The site on this Cu(I)-responsive transcriptional regulator poses a mixed chemical problem. Its helices and loops place tyrosines and aliphatic side chains among arginines, a lysine and carboxylates, so a binder has to cover nonpolar surface while leaving the neighbouring charges paired or solvated.

Target sequence: MNIGCASELSDLPAKTIRYYEEIGLVSPDRSSNGYRDYNQRDIEALQFLRKARGLGFSVDDCRQLLALQSDETRASQDVRALASGHIEEITARIAQLEEMRVELQALVKRCRGDQNPQCAILDAISAHN

Starting nanobody (VHH) sequence: QVQLQESGGGLVQAGGSLRLSCAASGRTYSIDSMGWFRQAPGKEREFVAAISWSGGTTNYADSVKGRFTISRDNAKNTVYLQMNSLKPEDTAVYYCAALVPEYGGPDEVYWGQGTQVTVSS

Structure prediction before any mutation:
């Protein structure tokens, strides 16, 4: 099937599908006319990439996950280790965002919110050191 | 959202060296990876090298391994391609690309305008 069909079935823009091919994440066959010809395995890989990238897995993680998906000798512990590491990264990011939220809430609480030019928020952002 | 500007192309003798630069601007904090691609006349664009933004992991096309080195300077939001032992077959327009994940959507790809590299024999 052509790149237009692959784009529709995978929910990926055609330019993104071409980029994934160029970096080696997918390798569709070429027809005698030079057009890309996506088989069912290619569509499944693109659908997998759409979902995995949506979960925040890096391109490097996606290479490993795709290789493990096709490896009949894979150990589920290898897939679990990749996913657990990603959960730890997400958890750390949540903690950073929580710190930012708490800090900004404290600044908002100190800001009068009137037409006066005095602003604790701007003072804190502008502070030396 | 992300703008890319390549520089450093030119004419060089076979066996020589060039260093390409790609400066990123805009929402550079969201870049997942950057890479270099090239397109020779009458051919499709092909992958050359890529570097991940957070991990520093590098990948190279087989045709350039050992000759080209990709690197980054986070303070300048710039990626470099050091090209050594250049061959006439390396002659192409070199493009920089950035892969940017979109929250709630598919990845977006941003491209530079390209810089010409010509290797004379």
């Amino acid at each position: 099937m052509n790149i237009g069909c692959a784009s529709e079935l995978s929910d990926l823009p055609a330019k993104t599908i071409r980029y994934y091919e160029e970096i080696g994440l997918v390798s569709p066959d070429r027809s005698s006319n030079g057009y890309r010809d996506y088989n069912q395995r290619d569509i499944e890989a693109l659908q997998f990439l759409r979902k995995a990238r949506g979960l925040g897995f890096s391109v490097d993680d996606c290479r490993q996950l795709l290789a493990l998906q096709s490896d009949e000798t894979r150990a589920s512990q290898d897939v679990r280790a990749l996913a657990s590491g990603h959960i730890e990264e997400i958890t750390a990011r949540i903690a950073q965002l929580e710190e930012m939220r708490v800090e900004l809430q404290a600044l908002v609480k100190r800001c009068r919110g009137d037409q006066n030019p005095q602003c604790a928020i701007l003072d804190a952002i502008s502070a030396h050191n | 959202q992300v703008q890319l500007q390549e520089s450093g192309g030119g004419l060089v003798q076979a066996g020589g060296s060039l260093r390409l630069s790609c400066a990123a601007s805009g929402r550079t904090y969201s870049i997942d990876s950057m890479g270099w691609f090239r397109q020779a006349p009458g051919k499709e664009r092909e992958f050359v090298a890529a570097i991940s933004w957070s991990g520093g992991t590098t990948n190279y096309a087989d045709s350039v391994k050992g000759r080209f080195t990709i690197s980054r300077d986070n303070a300048k939001n710039t990626v470099y391609l050091q090209m050594n032992s250049l061959k006439p077959e390396d002659t192409a327009v070199y493009y920089c690309a950035a892969l940017v994940p979109e929250y709630g959507g598919p990845d977006e790809v941003y491209w530079g305008q390209g810089t010409q590299v010509t290797v004379s024999s």

All structures and binding effects here are model predictions, and experiments might show something different. Numbering runs sequentially along each chain, without an antibody scheme, and every substitution is in the binder.

## Design 1

Asn59 to Asp in CDR2 accompanies Leu99 to Gly in CDR3. Asn59 grazes target Asp60 and Arg63, while Leu99 rests against target Tyr19. Predicted affinity decreases sharply, and no reliable pose emerges. Lost packing or repulsion from target Asp60 could be responsible.

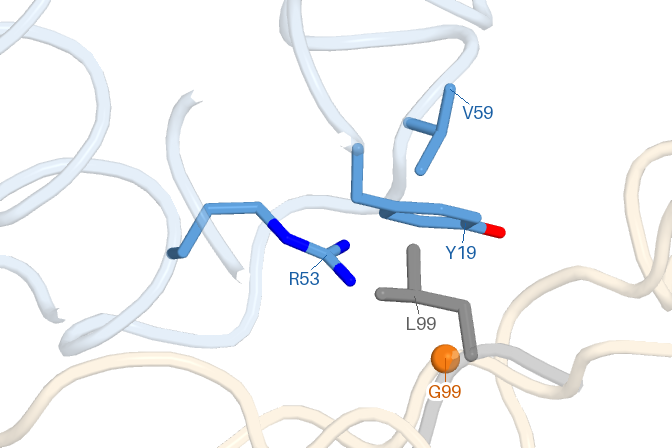
Leu99 to Gly, with the old side chain gray, the new residue orange, and target Tyr19, Arg53 and Val59 blue. Here and below, any dashes link polar atoms that lie close in one sampled model; the text goes by what most predictions agree on, which may be fewer bonds.

## Design 2

CDR3 takes Gly104 to Tyr and Asp107 to Asn. Gly104 skims target Arg50. Asp107 forms a salt bridge with target Arg53 and hydrogen bonds to target Tyr20 and, through its own backbone, target Thr16. The pair is predicted to be very harmful, leaving the pose uncertain. Neutralizing the carboxylate is one plausible cause.

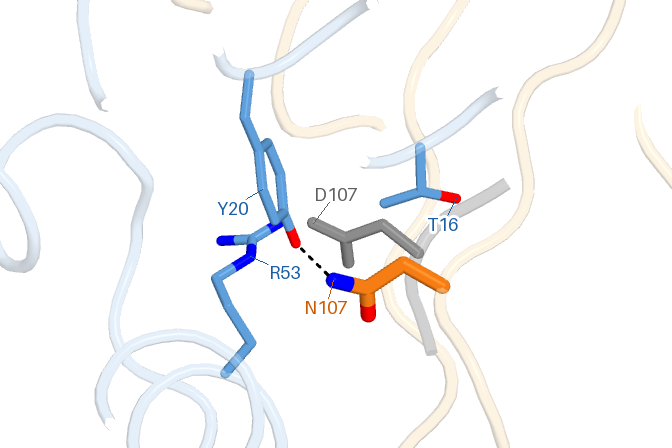
Asp107 to Asn beside target Thr16, Tyr20 and Arg53.

## Design 3

Ser33 to Leu in CDR1 joins Glu108 to Gln in CDR3. Ser33 just reaches target Tyr19, and Glu108 pairs with target Lys15. Predicted affinity decreases. Leu33 settles against target Tyr19, Ile23 and Val59, but Gln108 has no lasting partner. Framework Glu44 and Arg45 also lose their respective salt bridges to target Arg30 and Glu22. The lost ion pairs may outweigh the added packing.

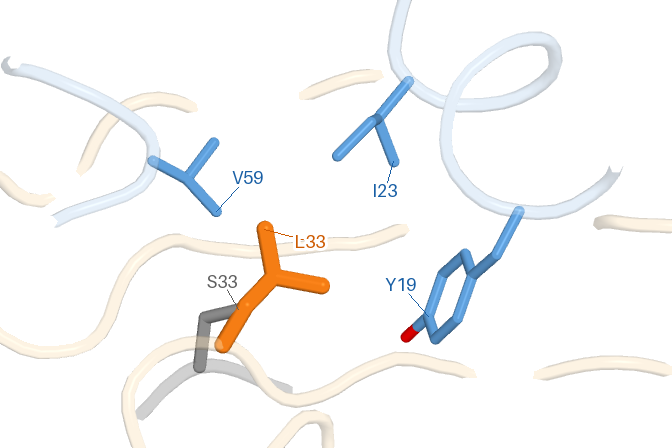
Ser33 to Leu with target Tyr19, Ile23 and Val59.

## Design 4

Pro106 to Leu and Asp107 to Tyr alter adjacent CDR3 residues. The proline lies against target Leu12, Pro13 and Arg50, and the aspartate pairs with target Arg53. Predicted affinity decreases greatly, with no dependable pose. Larger, uncharged side chains may fit poorly here.

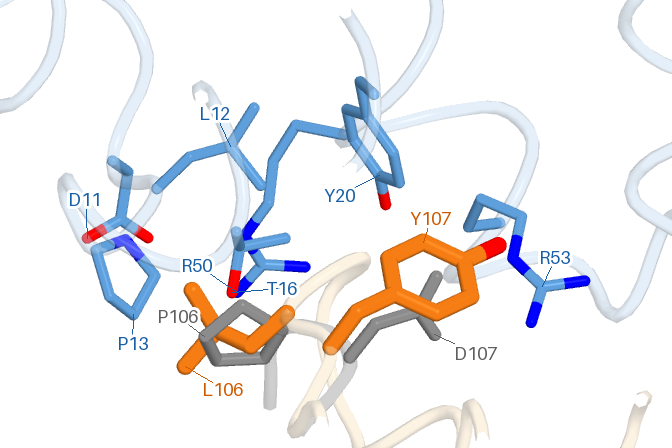
Asp107 to Tyr and Pro106 to Leu, overlaid on the earlier pose near target Pro13, Tyr20, Arg50 and Arg53.

## Design 5

Thr57 to Ser in CDR2 comes with Asp107 to Phe. Thr57 hydrogen bonds to target Asp60, while Asp107 engages target Tyr20 and Arg53. This combination is predicted to be strongly harmful, and the binder cannot be placed reliably. A phenyl ring probably cannot replace the carboxylate's polar interactions.

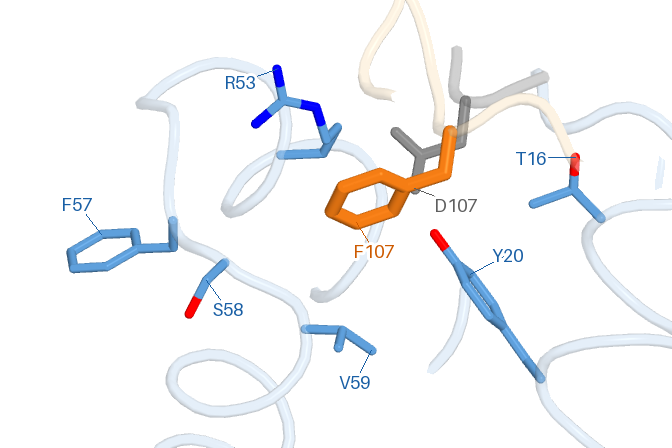
Asp107 to Phe among target Thr16, Tyr20, Arg53 and Phe57.

## Design 6

The substitutions are Thr57 to Lys and, in CDR3, Pro101 to Gln. Thr57 hydrogen bonds to target Asp60, and Pro101 only brushes target Arg53. Predicted affinity increases, and both enter the working design.

Lys57 forms a salt bridge with target Asp60. Gln101 hydrogen bonds to the target backbone at Arg53 and Phe57 and lies against target Arg53 and Gly56. The backbone of binder Gly104 also gains hydrogen bonds to target Arg50 and Gly54. Charge pairing and a better seated CDR3 may both contribute.

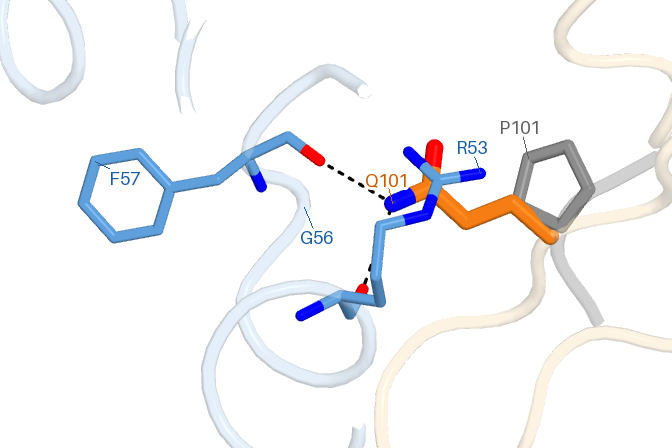
Pro101 to Gln with target Arg53, Gly56 and Phe57.

## Design 7

Gly105 to Tyr is paired with Pro106 to Gln. Gly105 lightly touches target Arg50 and Gly54, and Pro106 sits against target Pro13 and Arg50. Relative to the new working design, predicted affinity decreases. Gln106 hydrogen bonds to the backbone of target Asp11, but Tyr105 finds no stable contact. Binder Gln101 and Gly104 lose some hydrogen bonding, suggesting a shifted loop.

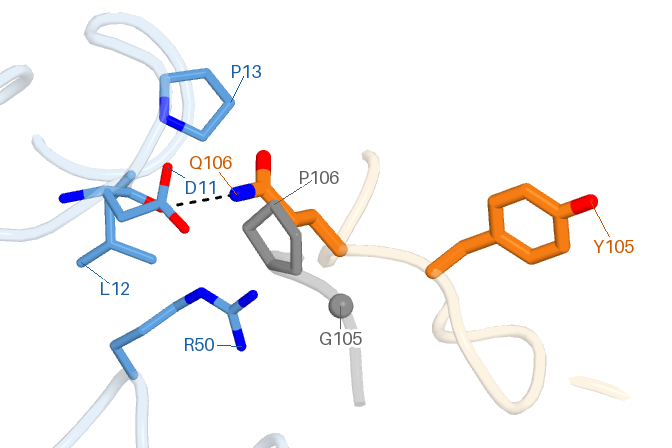
Pro106 to Gln and Gly105 to Tyr near target Asp11, Leu12, Pro13 and Arg50.

## Design 8

Gly105 to Asp adds a charge at the fringe of target Arg50, and Asp107 to Glu lengthens the partner of target Arg53. Predicted affinity decreases steeply, and the pose is unresolved. Glutamate keeps the charge, so reach may matter too, although Asp105 could also be responsible.

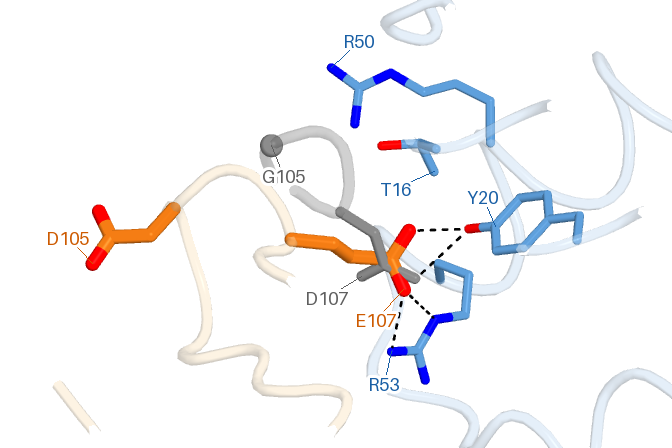
Asp107 to Glu and Gly105 to Asp with target Thr16, Tyr20, Arg50 and Arg53.

## Design 9

Asp107 to Ala accompanies Val109 to Lys in CDR3. Asp107 bridges to target Arg53, while Val109 covers target Thr16 and Tyr19 and bonds through its backbone to target Lys15. The change is predicted to be very harmful, with no trustworthy pose. Losing the carboxylate and bringing lysine near lysine could each be costly.

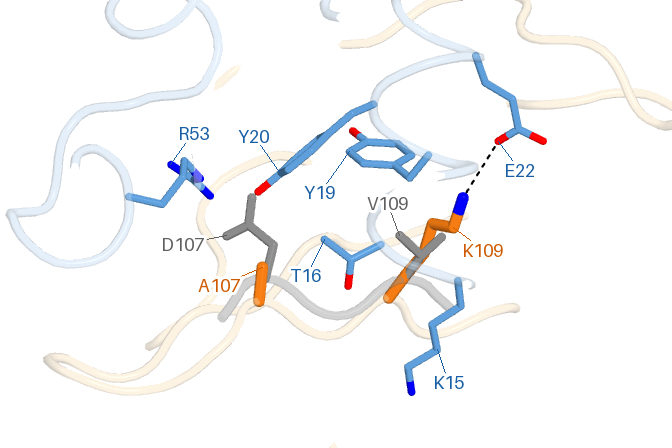
Asp107 to Ala and Val109 to Lys beside target Lys15, Thr16, Tyr19 and Arg53.

## Design 10

CDR3 receives Tyr103 to Ser and Asp107 to Phe. Tyr103 leans on target Leu55 and Gly56, and Asp107 engages target Tyr20 and Arg53. Predicted affinity decreases greatly, and placement is uncertain. Design 5 also carries Phe107, making it the likelier cause.

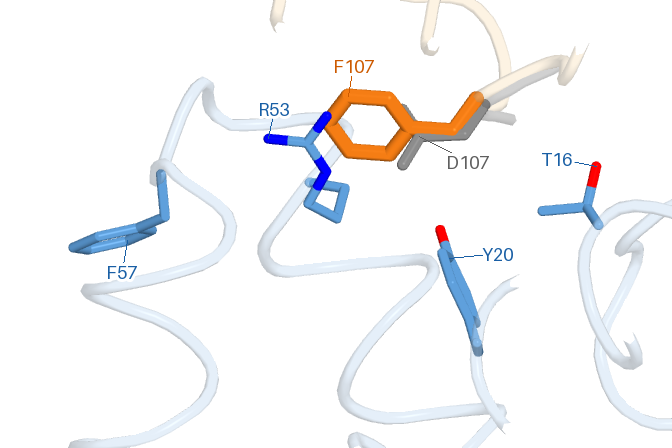
Asp107 to Phe, overlaid on the earlier pose with target Thr16, Tyr20, Arg53 and Phe57.

## Design 11

Leu99 to Phe and Gly105 to Tyr introduce aromatic rings. Leu99 contacts target Tyr19, while Gly105 skirts target Arg50 and Gly54. Together they are predicted to be severely harmful, and no clear pose results. Design 7 retains a pose with Tyr105, so crowding by Phe99 is a reasonable suspicion.

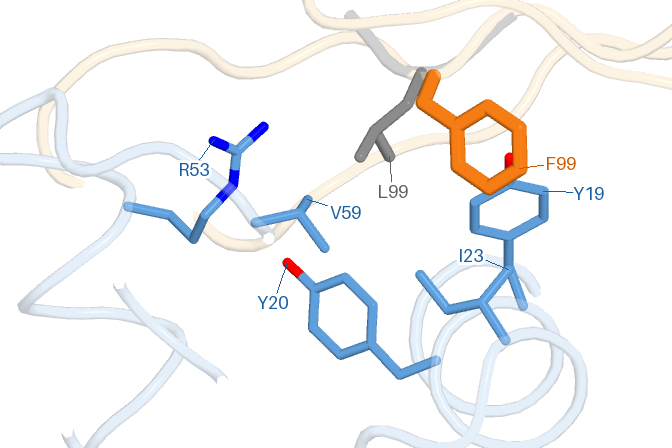
Leu99 to Phe, laid onto the earlier pose among target Tyr19, Tyr20, Ile23 and Val59.

## Design 12

Gly105 to Tyr now joins Asp107 to Asn, changing a marginal neighbour of target Arg50 and the partner of target Arg53. Predicted affinity decreases sharply, without a reliable pose. As in design 2, an amide of similar size may be a poor substitute for the carboxylate.

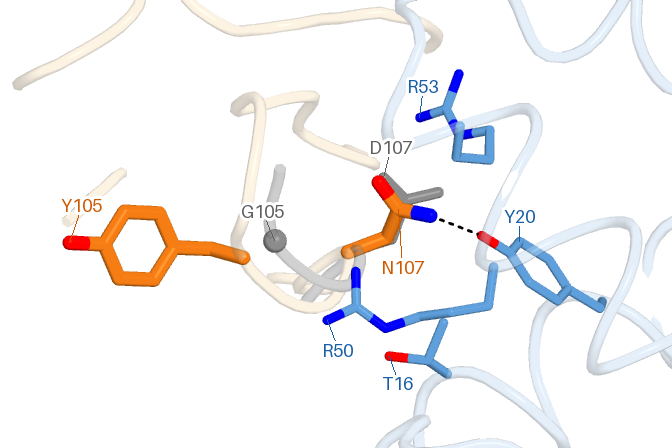
Asp107 to Asn and Gly105 to Tyr near target Thr16, Tyr20, Arg50 and Arg53.

## Design 13

Gly104 to Leu comes with Pro106 to Phe. The Gly104 backbone bonds to target Arg50 and Gly54, and Pro106 rests on target Pro13 and Arg50. The pair is predicted to be harmful. Phe106 meets target Asp11 and Arg50, but Leu104 loses the backbone hydrogen bonds. Glycine and proline may support a turn that these replacements disturb.

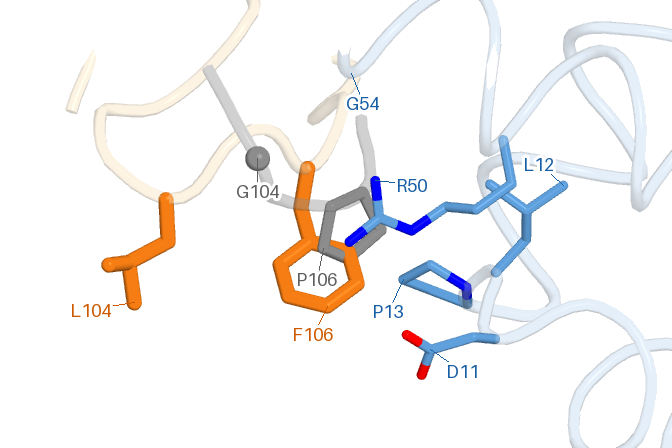
Pro106 to Phe and Gly104 to Leu with target Asp11, Pro13, Arg50 and Gly54.

## Design 14

Tyr103 to His is combined with Gly105 to Thr. Tyr103 lies over target Leu55 and Gly56, and Gly105 grazes target Arg50 and Gly54. Predicted affinity is essentially unchanged, and the working design stays as it is. His103 has no persistent contact, Thr105 brushes target Arg50, and binder Gln101 and Gly104 lose some hydrogen bonding. The contacts do not explain this tolerance.

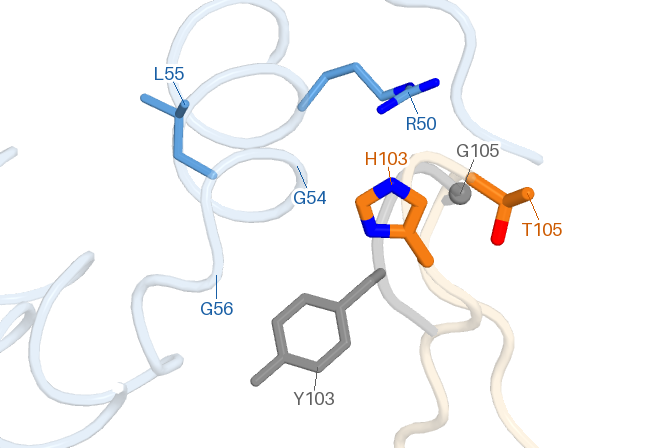
Tyr103 to His and Gly105 to Thr beside target Arg50, Gly54, Leu55 and Gly56.

## Design 15

Ser33 to Thr in CDR1 accompanies Glu102 to Gln in CDR3. Ser33 now has no consistent contact, and Glu102 just reaches target Gly54. Predicted affinity increases, so both join the working design. Thr33 skims target Tyr19, and Gln102 skims target Arg53 and Gly54. Such faint contacts leave the gain unexplained.

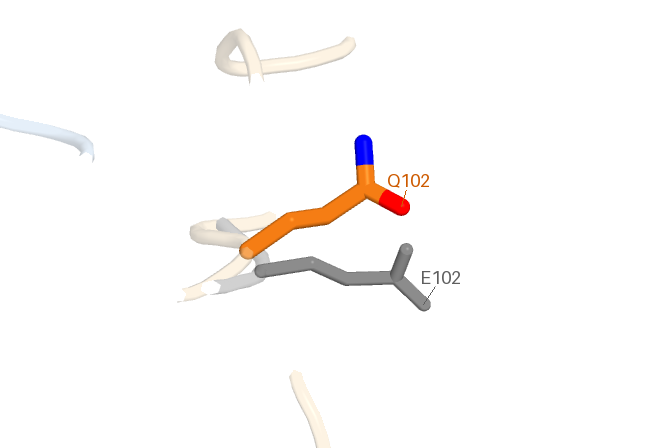
Glu102 to Gln, with no target residue close enough to draw.

## Design 16

Lys57 to Arg and Asp107 to Ser change the salt-bridge partners of target Asp60 and Arg53, respectively. Predicted affinity decreases greatly. Arg57 keeps its bridge. Ser107 hydrogen bonds to target Thr16, Tyr20 and Arg53 but lacks the aspartate's ion pair and packing, suggesting that hydrogen bonds alone are insufficient here.

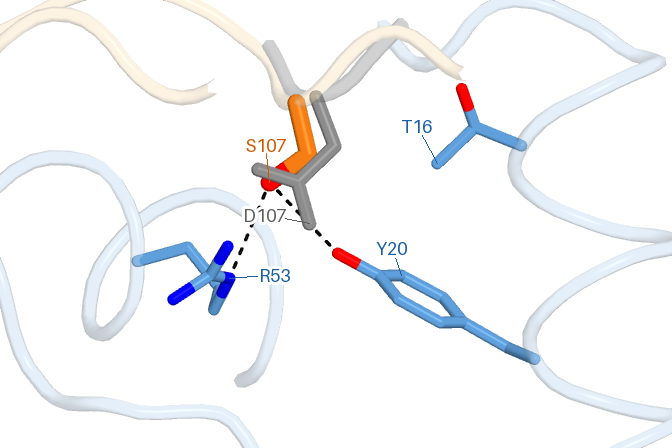
Asp107 to Ser with target Thr16, Tyr20 and Arg53.

## What the predictions favor

Design 15 is the best overall, carrying Ser33 to Thr, Thr57 to Lys, Pro101 to Gln and Glu102 to Gln. Its predicted affinity is far above that of the start, and its interface is modelled with moderate confidence.

Final sequence: QVQLQESGGGLVQAGGSLRLSCAASGRTYSIDTMGWFRQAPGKEREFVAAISWSGGKTNYADSVKGRFTISRDNAKNTVYLQMNSLKPEDTAVYYCAALVQQYGGPDEVYWGQGTQVTVSS

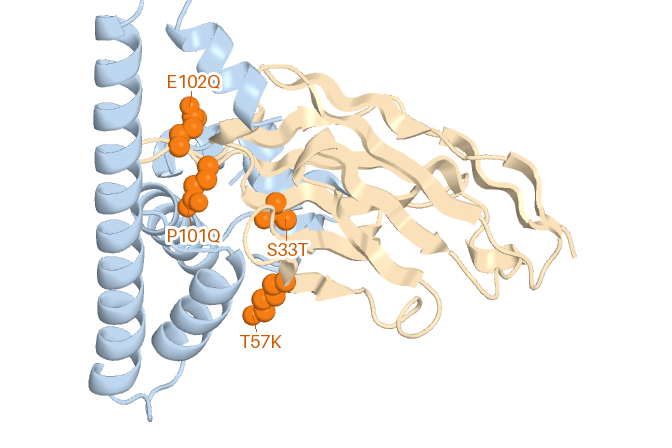
The final complex, with the target pale blue, the binder pale orange and the substituted side chains as orange spheres.

Because substitutions come in pairs, preferences at single positions are inferences. The predictions most consistently favor a short carboxylate at binder position 107, facing target Tyr20 and Arg53. Every design that replaces this aspartate has much lower predicted affinity. They also favor a positive side chain at binder 57 opposite target Asp60, together with an amide at binder 101 that reaches the target backbone. Binder Thr33 and Gln102 are favored jointly, for unclear reasons.

In the favored interface, binder Phe37, Leu99, Val109 and Trp111 give target Tyr19 a nonpolar cover, while framework Glu44 and Arg45 pair with target Arg30 and Glu22. Binder Gly104 and Pro106 appear to suit the turn beside target Arg50, whereas histidine at 103 with threonine at 105 is predicted to be harmless. The predictions argue against neutralizing or lengthening binder Asp107, putting glycine or phenylalanine at 99, adding bulk at 104 and 106, or trading salt bridges for extra hydrophobic contact.